# Designing a minibinder for a Streptomyces restriction endonuclease

The target is a restriction endonuclease from Streptomyces, or possibly one domain of it.

Target sequence: MRTETPDIETMRDSVTRALVDMPALPAPDAEALDTLAATLRGHVVVLVPEVEALAAQRPEGDVPGRVALACVEEARRKLRVRDGHTVQARLTTVQKLGRVVKALCDHFETLTG

Starting binder sequence: SRREREVARNIELLRRLVELVTTGFLEDMAEAEGGMDEEEIEEAFAFMQAQMREIYLLIQEQIANL

Here is the predicted structure of the unmutated complex.
Amino acid sequence: MRTETPDIETMRDSVTRALVDMPALPAPDAEALDTLAATLRGHVVVLVPEVEALAAQRPEGDVPGRVALACVEEARRKLRVRDGHTVQARLTTVQKLGRVVKALCDHFETLTG
Amino acid sequence: SRREREVARNIELLRRLVELVTTGFLEDMAEAEGGMDEEEIEEAFAFMQAQMREIYLLIQEQIANL
């Protein structure tokens, strides 16, 4: 069984929808926001172990590795954010998740580069 | 110098982490009107404080390396 490599391009597309497209709509659809939040949570679940593994390869005390691990902890906290029932609460959740996915993608690319 | 460039990069990474953590905390507090209990609020604050202390110490270490 081969290990999957995260599809950063797809994850960044989801981030653009979360941080740019949905906030720009005057009345975003609640179901679309729920679907996007679920997608972003899935991206966090995939990215966290990948970023952790890359950080573990860094020297002890390495700032890029330590900052990436702190980002992982923030992302784990955002997975515990409960969904609100209003459209505005759903949009806020999507934006929170989008910010941590973006940061995880950035760290993944920094640590592989 | 290479050392100075490395410190500048590390400071920038730390600044981005501050932004992520503080933005995340403020968003959580804005939603506290939606029903975070007292324990959840305390945990969020303690987490943010611990992260900011760690970041501060790392920044001090980077400056000392110049």
């Amino acid at each position: 069984m081969r290990t999957e490599t995260p599809d950063i391009e797809t994850m960044r597309d989801s981030v653009t929808r979360a941080l740019v497209d949905m906030p720009a709509l005057p009345a975003p659809d609640a179901e679309a926001l729920d679907t996007l939040a679920a997608t972003l949570r899935g991206h966090v679940v995939v990215l966290v172990p990948e970023v952790e593994a890359l950080a573990a390869q860094r020297p002890e005390g390495d700032v890029p590795g330590r900052v990436a691990l702190a980002c992982v902890e923030e992302a784990r906290r955002k997975l515990r954010v409960r969904d609100g029932h209003t459209v505005q609460a759903r949009l806020t959740t999507v934006q929170k998740l989008g910010r941590v996915v973006k940061a995880l993608c950035d760290h993944f690319e920094t640590l592989t580069g | 110098s290479r050392r100075e460039r490395e410190v500048a990069r590390n400071i920038e990474l730390l600044r981005r982490l501050v932004e992520l953590v503080t933005t995340g905390f403020l968003e959580d507090m804005a939603e506290a009107e939606g029903g975070m209990d007292e324990e959840e609020i305390e945990e969020a604050f303690a987490f943010m404080q611990a992260q900011m202390r760690e970041i501060y110490l790392l920044i001090q270490e980077q400056i000392a390396n110049l």

All the structures and binding outcomes here are computed predictions, not measurements.

## Along the two helices

The first step, Thr23→Ile in the binder's helix 1, ranks about the same as the starting design, which remains the baseline. Both threonine and isoleucine rest against the target's Arg99, so the threonine hydroxyl seems to add little.

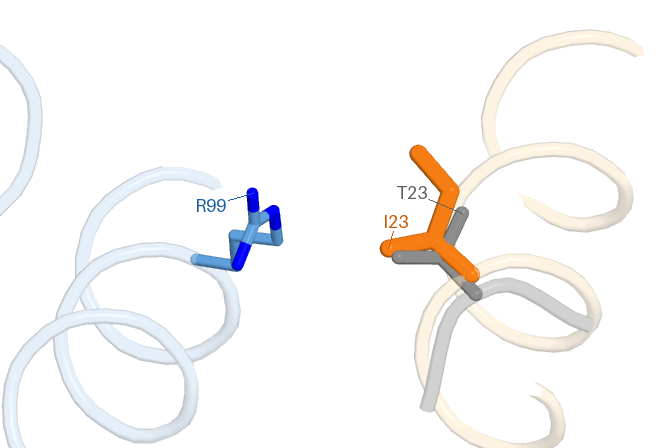
Thr23→Ile beside the target's Arg99, with the old side chain in gray, the new one in orange and target residues in blue. Here and below, any dashes link polar atoms that lie close in one sampled model; some don't hold up in repeat predictions, and the text doesn't count them.

Glu31→Gln + Phe47→Leu also comes out about level. In the binder's loop, Gln31 trades a salt bridge with the target's Lys96 for hydrogen bonds to Lys96 and Thr93 and packing on Thr92. In helix 2, Phe47 lies across the target's Glu73, Glu74 and Arg77, whereas the smaller leucine only grazes Arg77. The binder's Asp28 and Glu43 lose their salt bridges to Arg77 and Arg80. Gains and losses may be cancelling out.

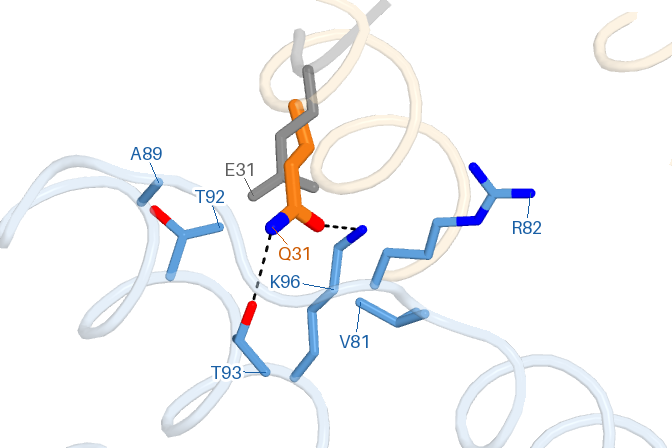
Glu31→Gln near the target's Thr92, Thr93 and Lys96.

With Leu58→Ile in helix 2, the ranking holds steady. Isoleucine keeps leucine's contact with the target's Arg66 and adds Val63, while the binder's Leu14 lets go of Val63 and its Glu61 pairs with Arg66. Either hydrophobic shape appears to fit.

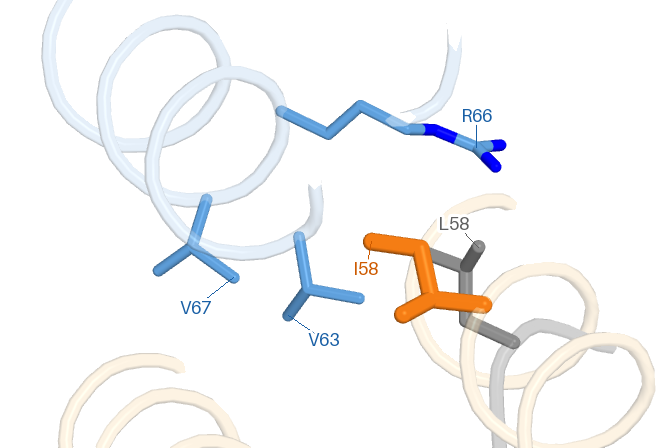
Leu58→Ile beside the target's Val63, Arg66 and Val67.

Ala44→His, also in helix 2, makes no real difference. Alanine hardly reaches the target's Arg77, and histidine hydrogen-bonds to it. However, the binder's Asp28 loses its salt bridge to that arginine, and the Gly24 backbone loses its hydrogen bond to the target's Lys78.

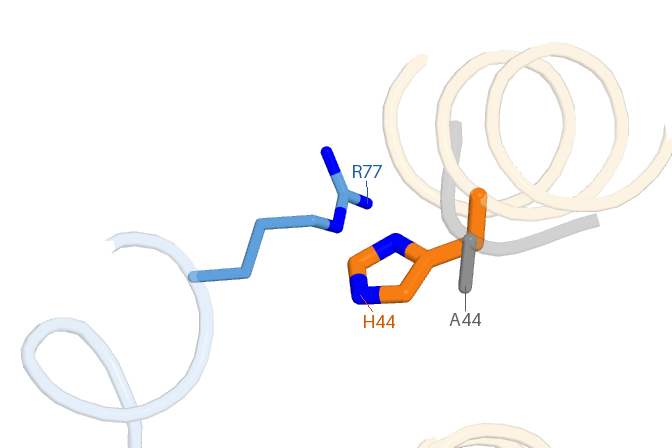
Ala44→His next to the target's Arg77.

Arg9→Gln + Gln51→Ser ranks alongside the baseline. Arg9 in helix 1 only brushes the target's Pro64, as Gln51 in helix 2 does Ala70, and neither replacement makes a lasting contact. There seems to be little to lose at these positions.

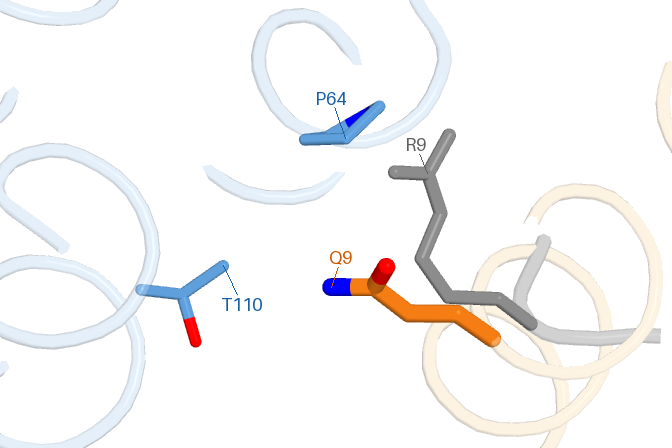
Arg9→Gln with the target's Pro64 and Thr110.

## Helix 1 and the target face opposite

The next step, Asp28→Ser + Glu31→Ala, ranks worse. Asp28, late in helix 1, forms salt bridges with the target's Arg77, Lys78 and Lys96, and Glu31 also pairs with Lys96. The short, neutral replacements scarcely touch these residues. This positive patch probably needs negative charge opposite it, though the loss can't be divided between the mutations.

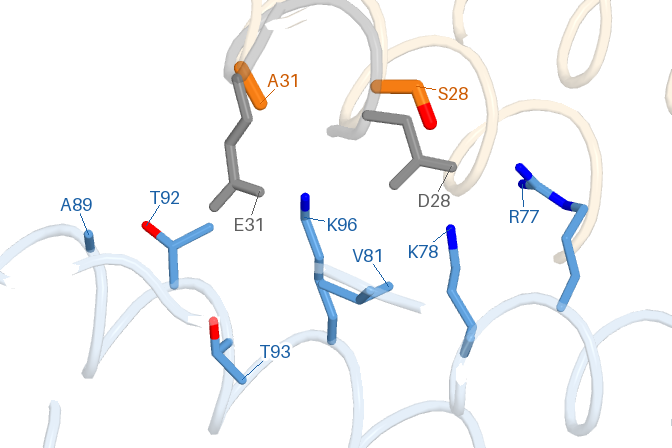
Asp28→Ser + Glu31→Ala facing the target's Arg77, Lys78 and Lys96.

Leu20→Asp + Phe47→Lys ranks worse than the baseline too. Leu20 in helix 1 nestles among the target's Cys71, Glu74, Arg99 and Ala103, but aspartate only skims Ala103. Lys47 replaces an aromatic ring with a positive charge close to the target's Arg77. The binder's Arg16 gains a salt bridge to Asp106, while the Gly24–Lys78 and Glu43–Arg80 links disappear. Lost hydrophobic packing and charge repulsion are both plausible causes.

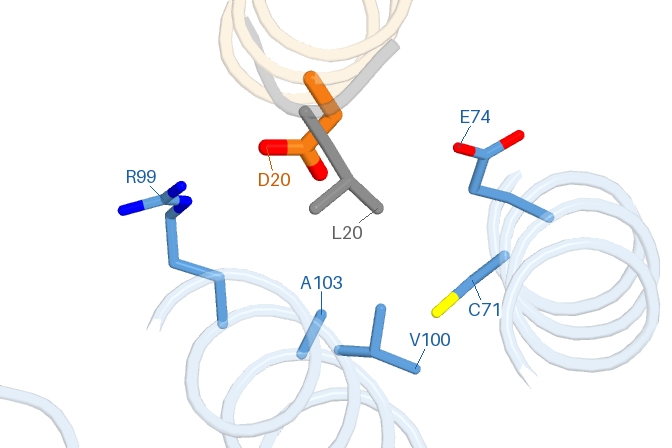
Leu20→Asp among the target's Cys71, Glu74, Arg99 and Ala103.

Arg9→Thr leaves the ranking essentially unchanged. Threonine gives up arginine's faint contact with the target's Pro64, apparently at no cost.

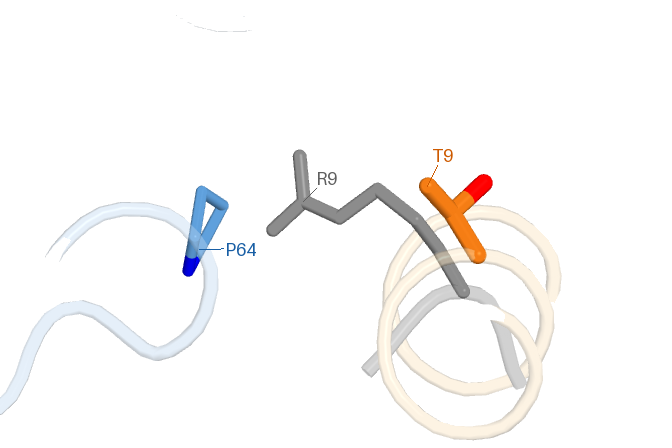
Arg9→Thr near the target's Pro64.

Reversing the charge with Arg9→Glu is likewise neutral, and glutamate finds no regular partner on the target. Since positive, neutral and negative side chains fare alike, position 9 probably lies outside the working interface.

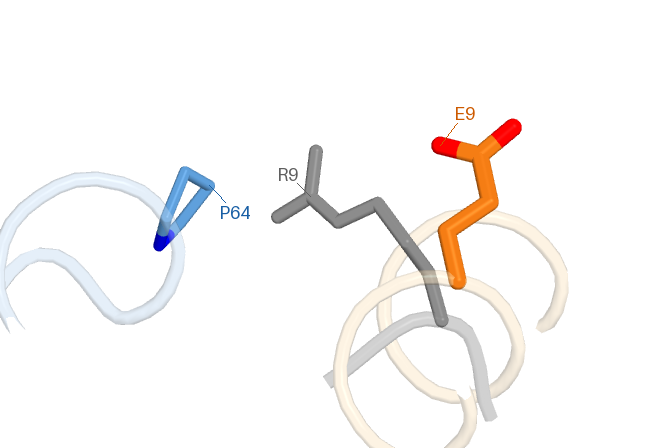
Arg9→Glu near the target's Pro64.

One residue along, Asn10→Gln ranks far worse. Both side chains pack on the target's Val63, so the contacts don't explain the drop. Glutamine has the same amide and just one extra methylene, which suggests a tight constraint on size or geometry here.

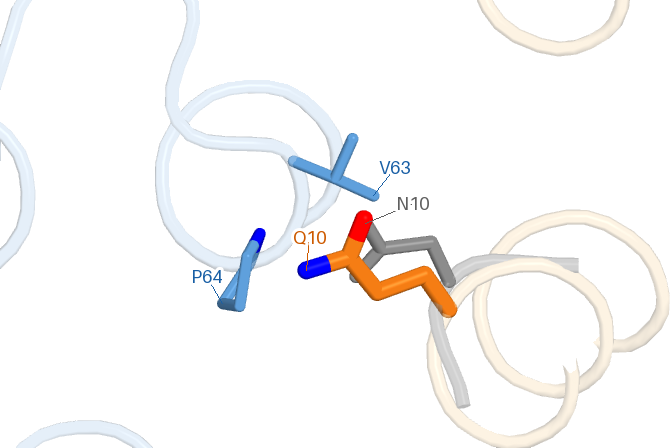
Asn10→Gln beside the target's Val63 and Pro64.

## Helix 2 and its neighbours

Glu43→Asp + Gln51→Asn shortens two side chains in helix 2 and ranks worse. Asp43 fails to keep glutamate's salt bridge with the target's Arg80, while Asn51, like glutamine, makes only glancing contact with Ala70. The bridge is a tempting explanation, but it also vanished in the second step with no net penalty, so the cause is uncertain.

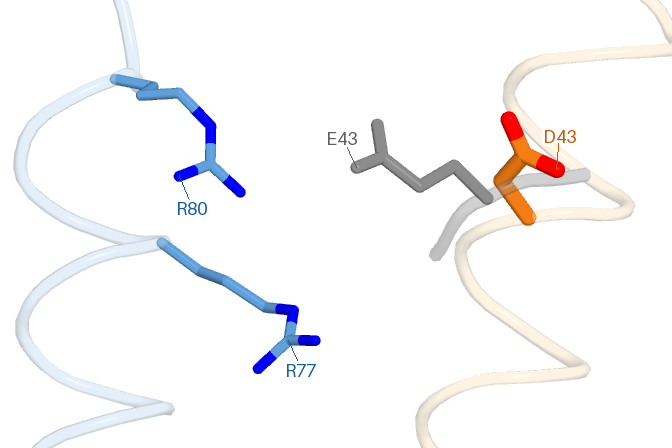
Glu43→Asp near the target's Arg77 and Arg80.

Gly34→Tyr + Glu43→Gln ranks much like the baseline. Loop position 34 has no persistent target contact as either glycine or tyrosine. Gln43 loses the salt bridge to the target's Arg80, further evidence that this pairing is dispensable.

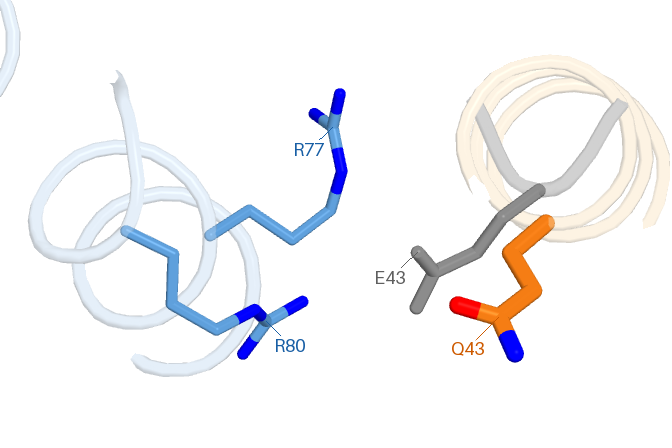
Glu43→Gln near the target's Arg77 and Arg80.

Asn10→Val + Leu58→Glu ranks far worse. In the baseline, Asn10 sits against the target's Val63 and Leu58 against Arg66, but the variant can't be placed reliably on the target, so its contacts are unknown. Glutamate might look like a natural partner for arginine, yet it removes a hydrophobic side chain. Position 10 has already proved sensitive, so either mutation could be responsible.

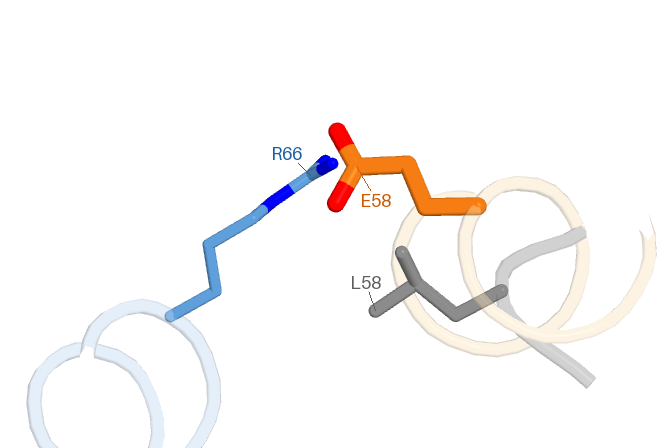
Leu58→Glu near the target's Arg66, with the variant laid onto the baseline's pose.

For Thr23→Trp + Gln51→Ile, the ranking is about the same. Tryptophan leans on the target's Arg99 as threonine does, and Ile51 lightly touches Glu73 as well as Ala70. Both positions seem to have room for hydrophobic bulk without profiting from it.

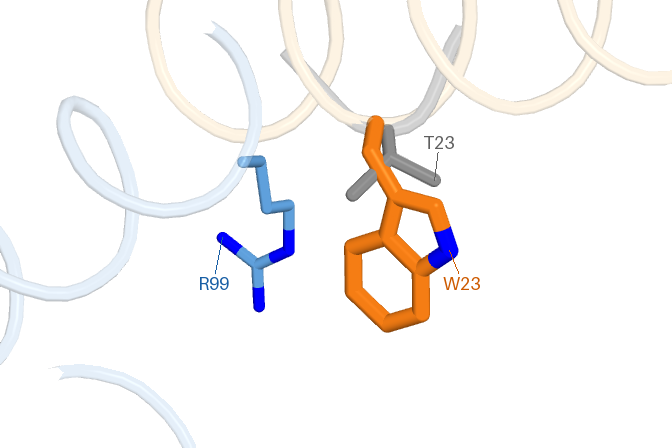
Thr23→Trp against the target's Arg99.

## Where the helices meet the loop

Gly24→Gln + Asp28→Trp ranks far worse. In helix 1, Gly24's backbone hydrogen bond to the target's Lys78 gives way to a glutamine that packs on and hydrogen-bonds to Glu74. Trp28 loses all of aspartate's salt bridges and finds no stable substitute. The binder's Leu20, Glu43 and Phe47 also lose contact with Arg99, Arg80 and Glu73, respectively. Such widespread changes suggest that added bulk, lost charge or both shift the binder on the target.

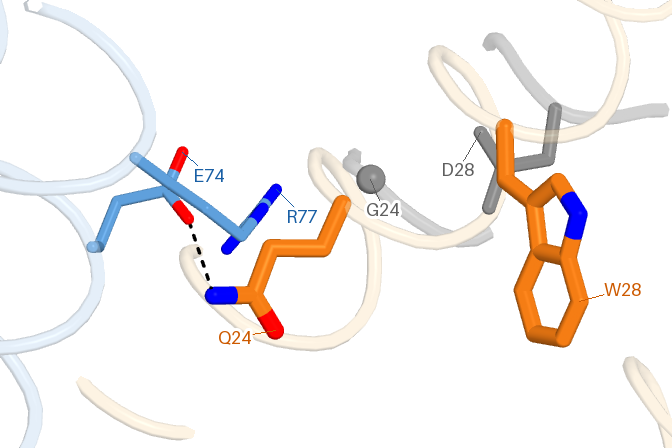
Gly24→Gln + Asp28→Trp near the target's Glu74 and Arg77, with the old binder laid onto the new pose.

Leu20→Ile + Gly34→Ala falls far below the baseline. Isoleucine keeps the target's Glu74 and Ala103 but loses Cys71 and Arg99, and the Glu43–Arg80 salt bridge goes too. Ala34, like glycine, stays clear of the target. Since tyrosine was tolerated at 34, suspicion falls on Ile20, which branches closer to the backbone than leucine, although the mutation isn't tested alone.

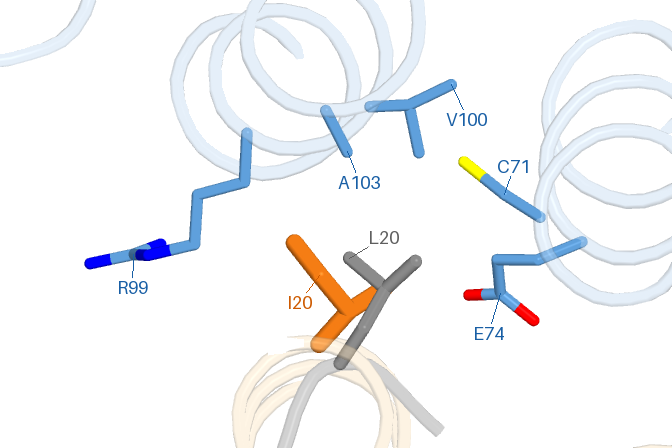
Leu20→Ile among the target's Cys71, Glu74, Arg99 and Ala103.

Leu14→Met + Gly24→Lys, both in helix 1, ranks far worse. The baseline's Leu14 covers the target's Val63 and Val67, and Gly24 hydrogen-bonds to Lys78, but the variant yields no trustworthy arrangement to compare. Lysine would bring bulk and positive charge toward Arg77 and Lys78. That echoes the earlier variant with a side chain at 24, though methionine may contribute.

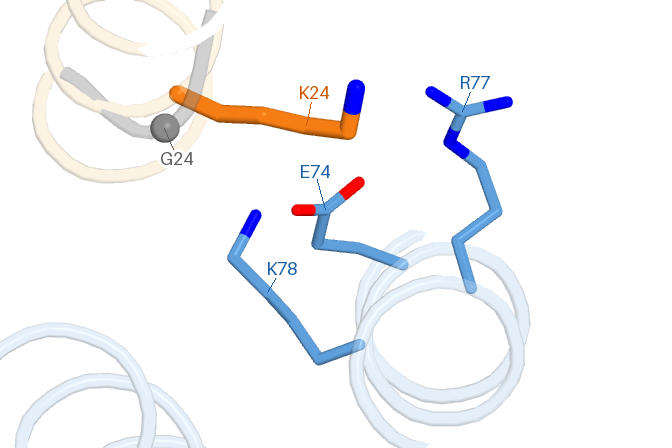
Gly24→Lys near the target's Glu74, Arg77 and Lys78.

Ala30→Glu + Ala44→Phe ranks better and becomes the new baseline. Position 30, at the end of helix 1, has no consistent target contact before or after, and Phe44 has none either, where alanine grazed Arg77. The changes lie elsewhere: the binder's Leu17, Val21 and Ile55 now pack on the target's Cys71, Glu74 and Arg66, respectively. Meanwhile Leu14 leaves Val63 and Val67, and Gly24 loses its bond to Lys78. The helices may settle differently, or the added negative charge may suit the basic surface, but neither mutation can be credited alone.

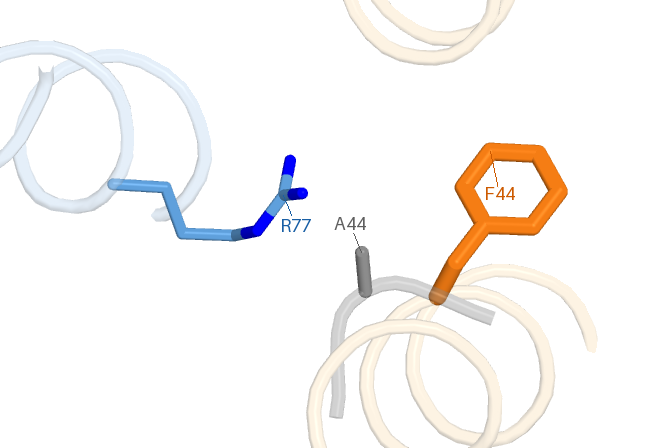
Ala44→Phe near the target's Arg77.

On this new baseline, Glu31→Asp ranks better again and is kept. Glutamate here pairs with the target's Lys96 and also packs on and hydrogen-bonds to Thr92, while aspartate retains only the salt bridge. Nearby, the binder's Glu33 now packs on the target's Gly84 and Ala89 and hydrogen-bonds to the His85 backbone, although the Leu17–Cys71 and Val21–Glu74 contacts are lost. The shorter acid may let the loop settle against the target while preserving the charge pair.

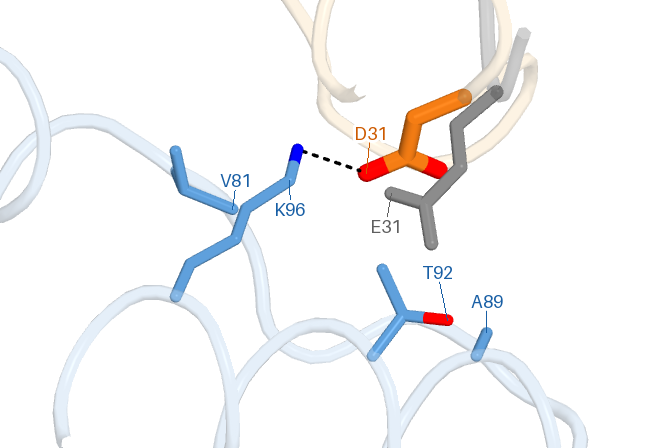
Glu31→Asp near the target's Ala89, Thr92 and Lys96.

## The interface as a whole

The best design carries Ala30→Glu + Glu31→Asp + Ala44→Phe. It ranks far better than the starting design, and its interface is predicted with confidence.

Final binder sequence: SRREREVARNIELLRRLVELVTTGFLEDMEDAEGGMDEEEIEEFFAFMQAQMREIYLLIQEQIANL

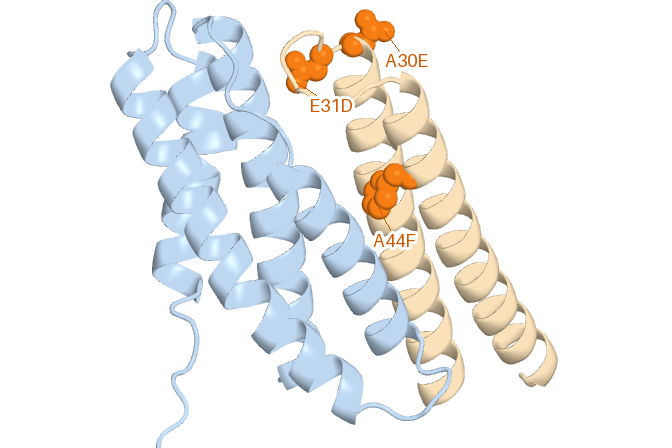
The final complex, with the target in pale blue, the binder in pale orange and side chains that differ from the start as orange spheres.

The predictions favor hydrophobic packing along the target's helical face. The binder's Leu13, Leu17, Ile55, Leu58 and Ile59 cover the stretch from Val63 to Ala70, and Leu20 sits against Glu74 and Arg99. Phe44, Phe47 and Met48 cover the stretch from Ala70 to Arg77, with Phe44 touching Glu74 and Arg77 in this final model. Asparagine is preferred at 10, and the models support keeping leucine at 20 and glycine at 24, though the evidence for those two comes from paired mutations.

Opposite the target's basic residues, the predictions favor acids: Glu27 for Arg99, Asp28 for Lys78 and Lys96, Glu40 for Arg80, and Glu54 for Arg66. At 31, aspartate is preferred to glutamate as a partner for Lys96, with the neighbouring loop lying against the target's Arg82, Gly84, His85 and Ala89.

Binder positions 9 and 23 tolerate varied side chains, and the Glu43 salt bridge appears optional. The predictions argue against removing the acids at 28 and 31 together, placing positive charge near Arg77 and Lys78, or putting charges at the hydrophobic positions 20 and 58. They also discourage seemingly conservative swaps at 10 and 20, where exact shape appears to matter.